Designing a minibinder against PncC

The target was nicotinamide-nucleotide amidohydrolase PncC from Planctomycetota.

Target sequence: MEIEQRNLQPATQLAELLEATKTTIVFAESCTAGLVSATLAAVPGISKWLCGSAVVYREATKVGWLGVDEEQLKRHSAVSAEVTTELAVGVLNRTPEAKLAVAVTGHLGPNAPSIQDGVIFIAVRRRDDSVQDVVSTRFQLSSVDRVDRQHEAADRVIAAAIAAMVVV

Starting binder sequence: MRVTVTVPSTSKDDVEIEVTYINDKGDVFKAKVTRTIKDGIATVILIGDGLSETTIRFALLIVFGDVKEIEFEIEN

Predicted structure:
Amino acid sequence: MEIEQRNLQPATQLAELLEATKTTIVFAESCTAGLVSATLAAVPGISKWLCGSAVVYREATKVGWLGVDEEQLKRHSAVSAEVTTELAVGVLNRTPEAKLAVAVTGHLGPNAPSIQDGVIFIAVRRRDDSVQDVVSTRFQLSSVDRVDRQHEAADRVIAAAIAAMVVV
Amino acid sequence: MRVTVTVPSTSKDDVEIEVTYINDKGDVFKAKVTRTIKDGIATVILIGDGLSETTIRFALLIVFGDVKEIEFEIEN
């Protein structure tokens, strides 16, 4: 199958890659609140590959639904590489059919602490029998408006999923 | 180590990200990746230790947003 870029939107591109590689994907969403999965769900045929999304908005939900360690939350806060990694691990472990998990946390502001305002973390975990690595990325979002930041964050998650599928 | 990539870019934003790689033993490795735009040229620099080539490529692709072809050399 040939992937053509001239008609691609990021969600369509991701869906085509998932189809081409037979990859099932699951999300753990905090600040995006389901926007990632909703964006991807708009692509026809995605039900073969989108397992679902866990919207874990509060710290208690991160613990109770996805098994995030309470000590990690105290040590690093919810918006951190460490907690976002635990979300990706937790949602993948709880979704046996998924081959790829992507998690996102962040402070969309406007009243976040200055060093965290507009910061997101994205963690990617691939199911691999030989390697169980997690990669996370800290981004400073370029938008300042909260709604624009939420959309930018969802776009970054989709881009990270695409990158995870292209890298061999 | 250090990885530097220079490519034409229509983007006008500089980017700074931190990449964290956690291996199966729980060891944590970090890298800083910056993209600087000058005169339509993007210079991307990754600095860090302990990252696999796959993880380095992943981090570079995230910063570029273009998934076609990235050629790079690792400098120590």

All structures and binding effects here were computed, not measured, and may be mistaken.

1. The first candidate, N23Y, ranked lower than the starting design, which remained the reference, meaning the best design so far. N23, on the binder's second strand, had only grazed the target's D133. With tyrosine there, the binder could not be placed reliably on the target. The ring may have been too bulky, but so light an original contact explained little.

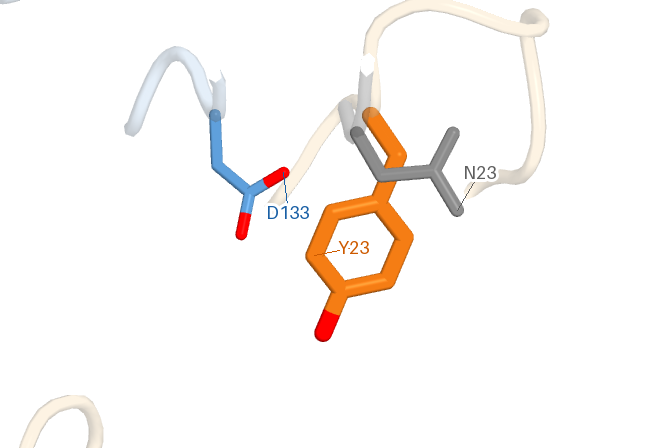
The binder's N23Y edit, with the old side chain in gray, the new one in orange and target residue D133 in blue. The close-ups each come from a single predicted structure, whose polar contacts are dashed; the text follows the consensus of the predictions, so the two can differ.

2. E18P/V19S/I62A was strongly disfavored by the calculation. On the binder's second strand, E18 had formed a backbone hydrogen bond with target R138, and V19 had brushed target V135, S136 and T137. On its helix, I62 had rested against target F139 and A160. No dependable model of the new complex emerged. Proline lacks a backbone NH and may have disrupted strand pairing, while the other edits removed hydrophobic bulk, but their effects could not be separated.

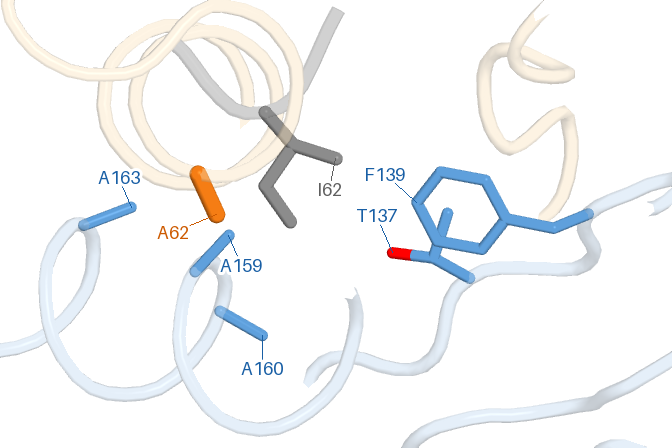
I62A, with the candidate laid onto the earlier design's pose, near target F139, A160 and A163.

3. L61H was predicted to improve binding and became the reference. On the binder's helix, leucine had touched target A163, whereas histidine reached both A163 and V166. Elsewhere, binder I62 also met A163, and binder D24 gained a backbone hydrogen bond to target D133. The benefit may have come from a small resettling of the interface as much as from the ring itself.

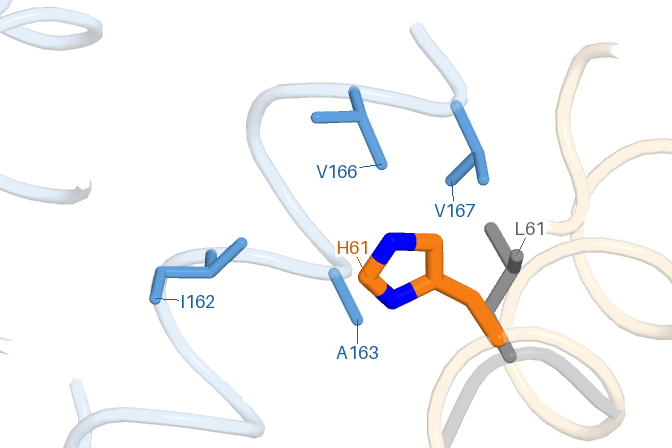
L61H beside target I162, A163, V166 and V167.

4. Y21S/D24Y/F58I ranked about level with the reference and was not kept. Binder S21 preserved the hydrogen bond to target D133, but Y24, in a loop, lost the aspartate's backbone bond to it. On the helix, I58 held target V135, A164 and V167 while giving up V124, A160 and A163. New contacts, from binder E18 to target R138 and from binder T20 to target A81, may have offset those losses.

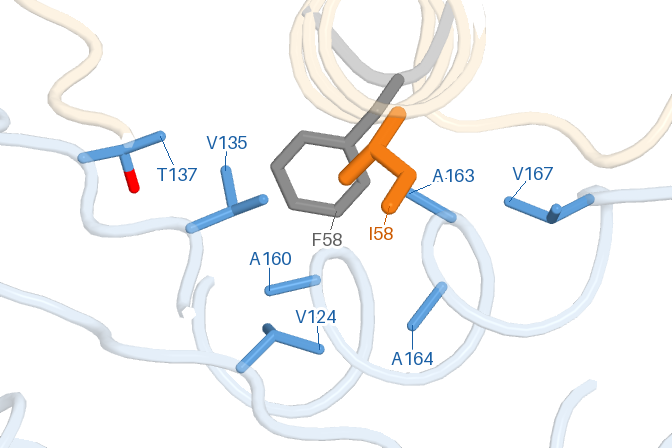
F58I among target V124, V135, A160, A163, A164 and V167.

5. V15E/H61K made no appreciable difference in silico, so the reference stood. Binder V15, on the second strand, had lacked a lasting partner, whereas E15 formed a salt bridge with target R156. K61 kept the histidine's contacts and added target V167, but binder F58 lost target A160. Either the new contacts were worth little here, or gains and losses canceled.

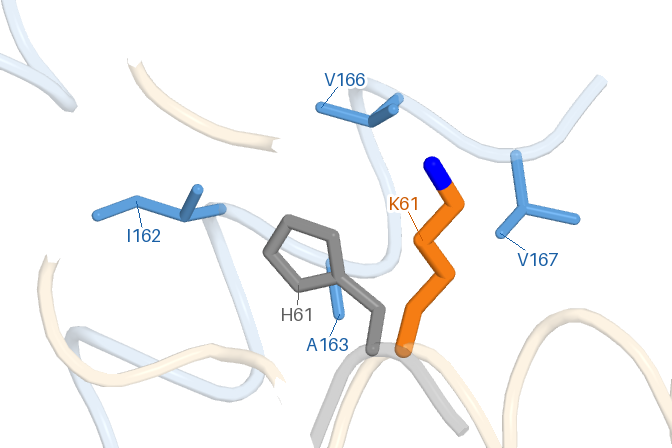
H61K next to target A163, V166 and V167.

6. V19Q came out far behind in the prediction. The binder's valine had only skimmed target V135, S136 and T137, yet glutamine left the complex without a trustworthy arrangement. Branched, hydrophobic valine suits a β-strand, so it may have mattered by keeping the binder's pairing strand in shape. That would also fit the earlier result with serine here.

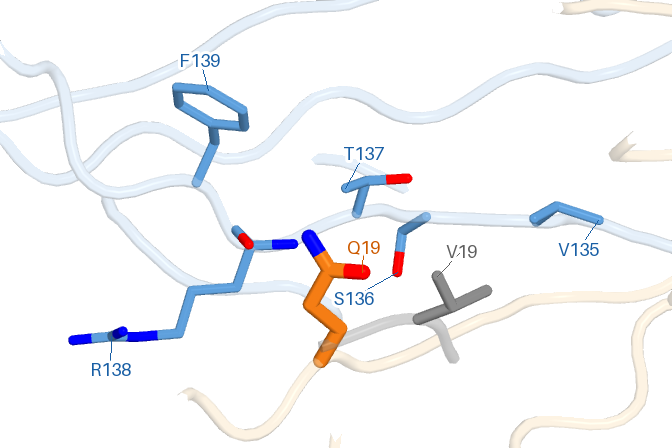
V19Q, with the candidate overlaid on the earlier design's pose, along target V135 to F139.

7. I22F/F58Y outperformed the reference in silico, and both edits were carried forward. On the binder's strand, F22 kept the backbone hydrogen bond to target V134 and spread its ring over A81, E82 and T85 on a target helix. Binder T20 also reached A81. Y58 occupied the same hydrophobic patch as phenylalanine, apart from target V167. The broader coverage may have helped, though neither edit could be credited alone.

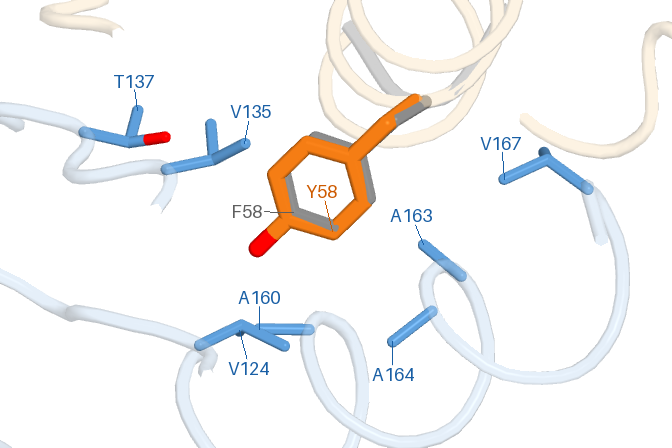
F58Y facing target V124, V135, A160, A163 and A164.

8. With I17Y/Y58F, the design ranked far lower. Y17, on the binder's second strand, touched target T137 and F139 as isoleucine had, and F58 matched the contacts of Y58. The losses lay elsewhere: binder T20 left target A81, and binder I62 left target A160 and A163. One reading was that a bulky ring at 17 nudged the surfaces apart, although this pair alone could not establish that.

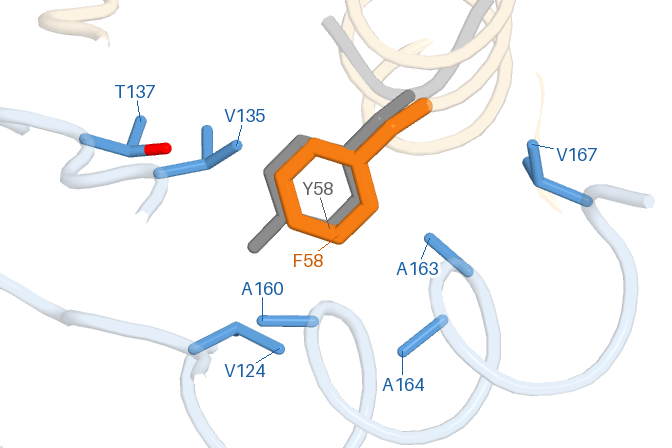
Y58F surrounded by target V124, V135, T137, A160, A163 and A164.

9. I17E/H61T was predicted to impair binding severely. Binder I17 had lain against target T137 and F139, and binder H61 against target V166, but the candidate had no credible bound position. Burying a carboxylate beside F139 would plausibly be costly, since the charge must shed water. The shorter threonine at 61 may have contributed too.

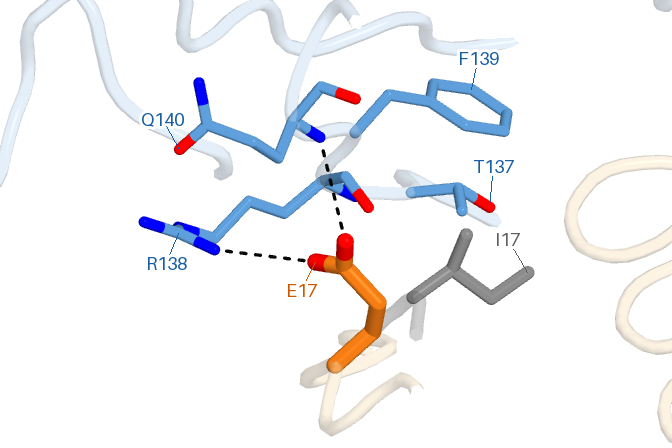
I17E near target T137, R138, F139 and Q140.

10. The calculation favored Y21Q, making it the reference. On the binder's strand, glutamine stayed against target D133 but lacked the tyrosine's hydrogen bond. Binder D24 also lost its backbone bond to D133, and its negative charge no longer sat close to that aspartate. Relief of this repulsion may have outweighed the lost bonds.

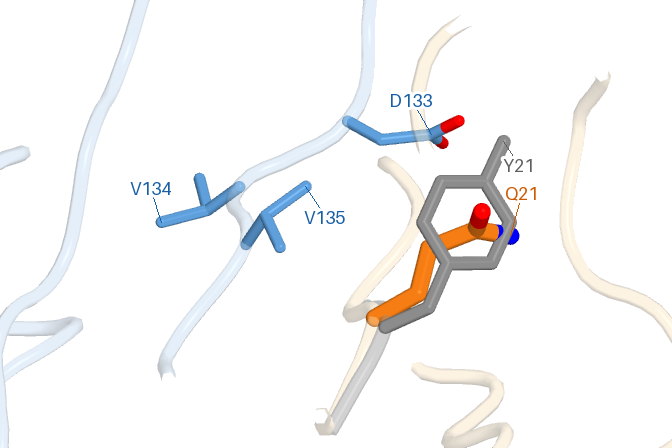
Y21Q alongside target D133, V134 and V135.

11. Y58F, now on its own, left the ranking essentially unchanged, and tyrosine stayed. Both rings covered target V124, V135, A160, A163 and A164, so the hydroxyl seemed dispensable. In hindsight, this pointed toward I17Y as the likelier problem in candidate 8 and I22F as the likelier benefit in candidate 7, although the surrounding sequences differed.

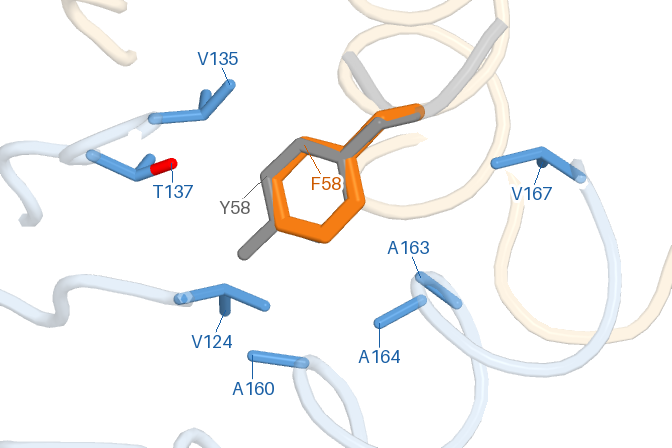
Y58F set against target V124, V135, A160, A163 and A164.

12. I62V roughly tied with the reference and was set aside. The shorter side chain on the binder's helix still reached target F139 but no longer met A160 or A163. A branched hydrophobic group against F139 was apparently enough at this position.

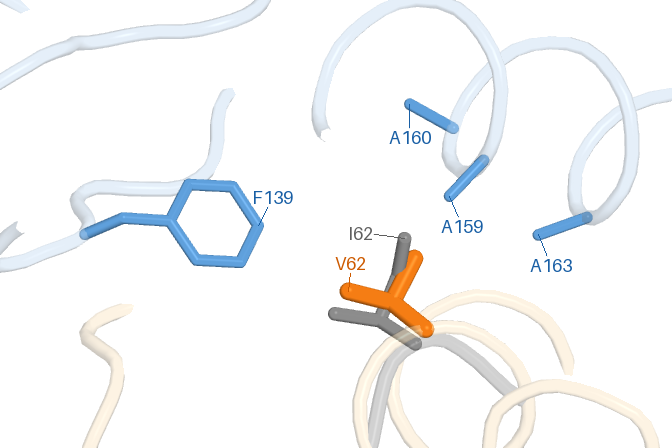
I62V with target F139, A159, A160 and A163.

13. Y58T underperformed in silico by a wide margin. The binder's tyrosine had spanned the target's strand residues V124 and V135 and helix residues A160, A163 and A164. Threonine made only glancing contact with target R126, A163 and V167. It was probably too small to cover this hydrophobic patch, and a new hydrogen bond from binder S52 to target D133 did not compensate.

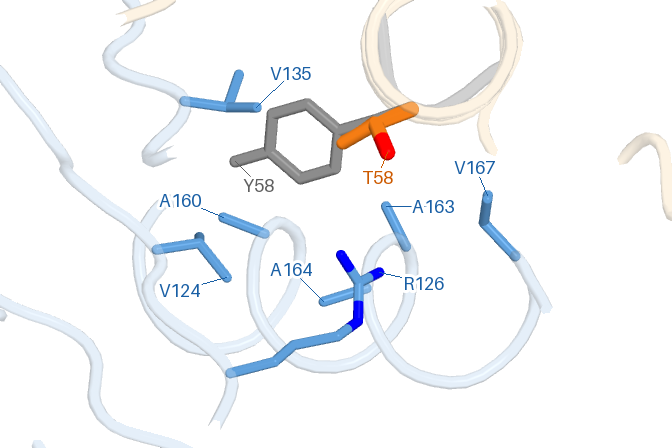
Y58T amid target V124, R126, V135, A163 and V167.

14. Restoring leucine with H61L was neither favored nor disfavored, so histidine remained. In this reference, binder H61 touched only target V166, while leucine touched A163, V166 and V167, and binder T54 also gained V167. The contacts did not explain why histidine's earlier advantage had vanished. Its value may have depended on the rest of the sequence.

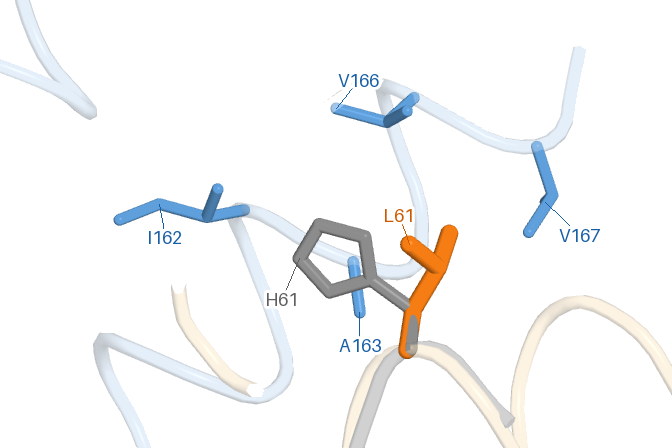
H61L close to target A163, V166 and V167.

15. V15E/F22I/F64L came out ahead in the prediction, and all three edits entered the reference. Binder E15 again made the salt bridge to target R156 that valine could not. I22 retained target T85 and the backbone bond to V134 but released A81 and E82. Binder loop position 64 stayed off the target with either side chain. The salt bridge was the visible gain, yet V15E had brought no net advantage in candidate 5, so the cause remained uncertain.

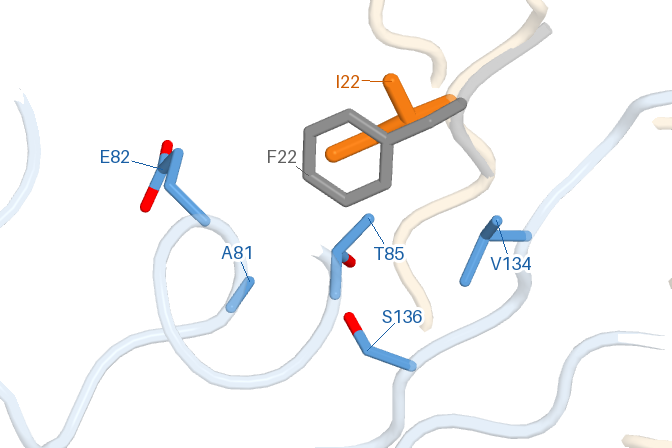
F22I opposite target A81, E82, T85 and V134.

16. K32T was predicted to leave binding much the same and was not adopted. Neither lysine nor threonine at this site on the binder's third strand engaged the target consistently, which probably explained why removing the charge mattered so little.

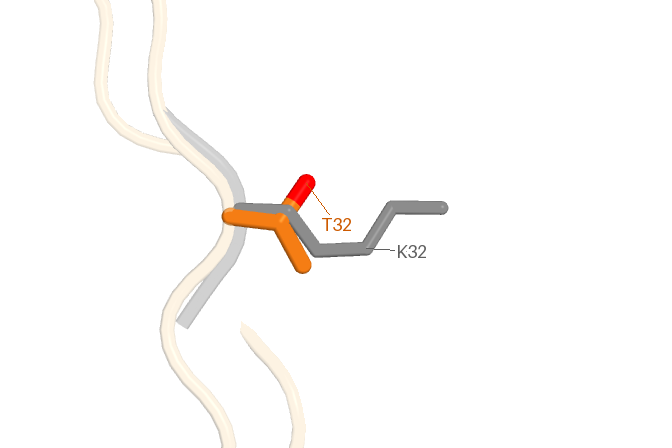
K32T on the binder, with no target residue near enough to draw.

17. Q21E/Y58I was disfavored by the calculation. Binder E21 still lay against target D133, but now put a negative charge beside it where glutamine had been neutral. I58 touched target V135, A164 and V167 while missing V124, A160 and A163, and binder I62 also lost A163. Repulsion and thinner hydrophobic coverage were both plausible causes, though isoleucine at 58 had been tolerated among the edits of candidate 4.

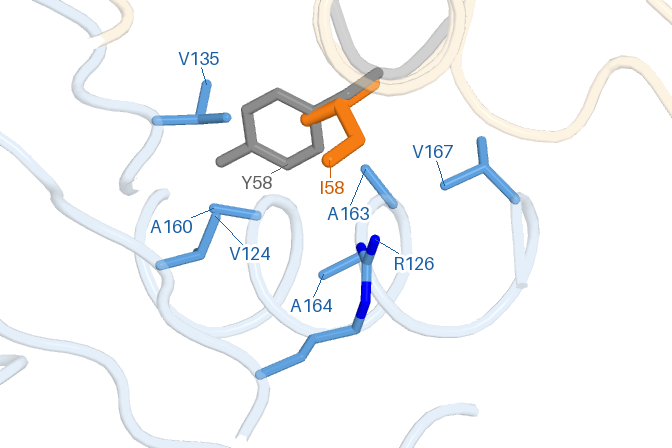
Y58I with target V124, V135, A160, A163, A164 and V167.

18. G65P ranked higher and became the reference. Neither glycine nor proline in this binder loop had a persistent target partner, so the contacts offered no explanation. Proline restricts backbone motion far more than glycine and may have steadied the loop following the interface helix.

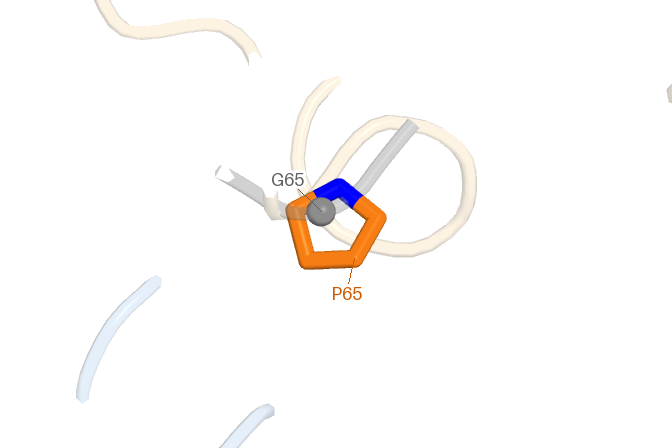
G65P on the binder, with no target residue within drawing range.

Candidate 18 was the best design overall, ranking far above the start with a confidently predicted interface. It differed from the starting binder by V15E/Y21Q/F58Y/L61H/F64L/G65P.

Final binder sequence: MRVTVTVPSTSKDDEEIEVTQINDKGDVFKAKVTRTIKDGIATVILIGDGLSETTIRYALHIVLPDVKEIEFEIEN

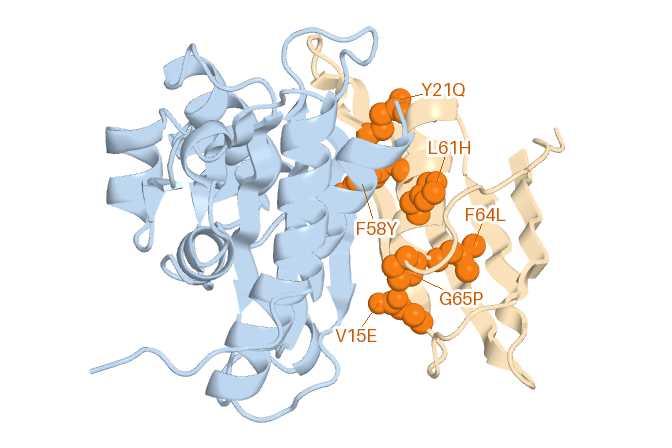
The final complex, with the target in pale blue, the binder in pale orange and side chains that differ from the start as orange spheres.

Taken together, the predictions favored a binder that paired a strand with the target's strand and laid a helix across the adjoining hydrophobic surface. Binder positions 18, 20 and 22 supplied backbone hydrogen bonds to target R138, S136 and V134. Along that binder strand, the best designs had isoleucine at 17 against target T137 and F139, valine at 19, neutral glutamine at 21 beside target D133, and isoleucine or phenylalanine at 22 near target T85. Glutamate at 15 offered a salt bridge to target R156, although its own worth was never isolated.

On the binder's helix, the calculation favored a large hydrophobic side chain at 58, with tyrosine and phenylalanine serving equally over target V124, V135, A160, A163 and A164. Position 62 accepted isoleucine or valine against target F139, position 61 accepted histidine or leucine, and proline was preferred to glycine at 65. The clearest things to avoid were small, polar threonine at 58, glutamine at 19 and tyrosine at 23. Combined edits also cautioned, less directly, against a charge or bulky ring at 17, proline within the pairing strand, and a negative charge beside the target's D133.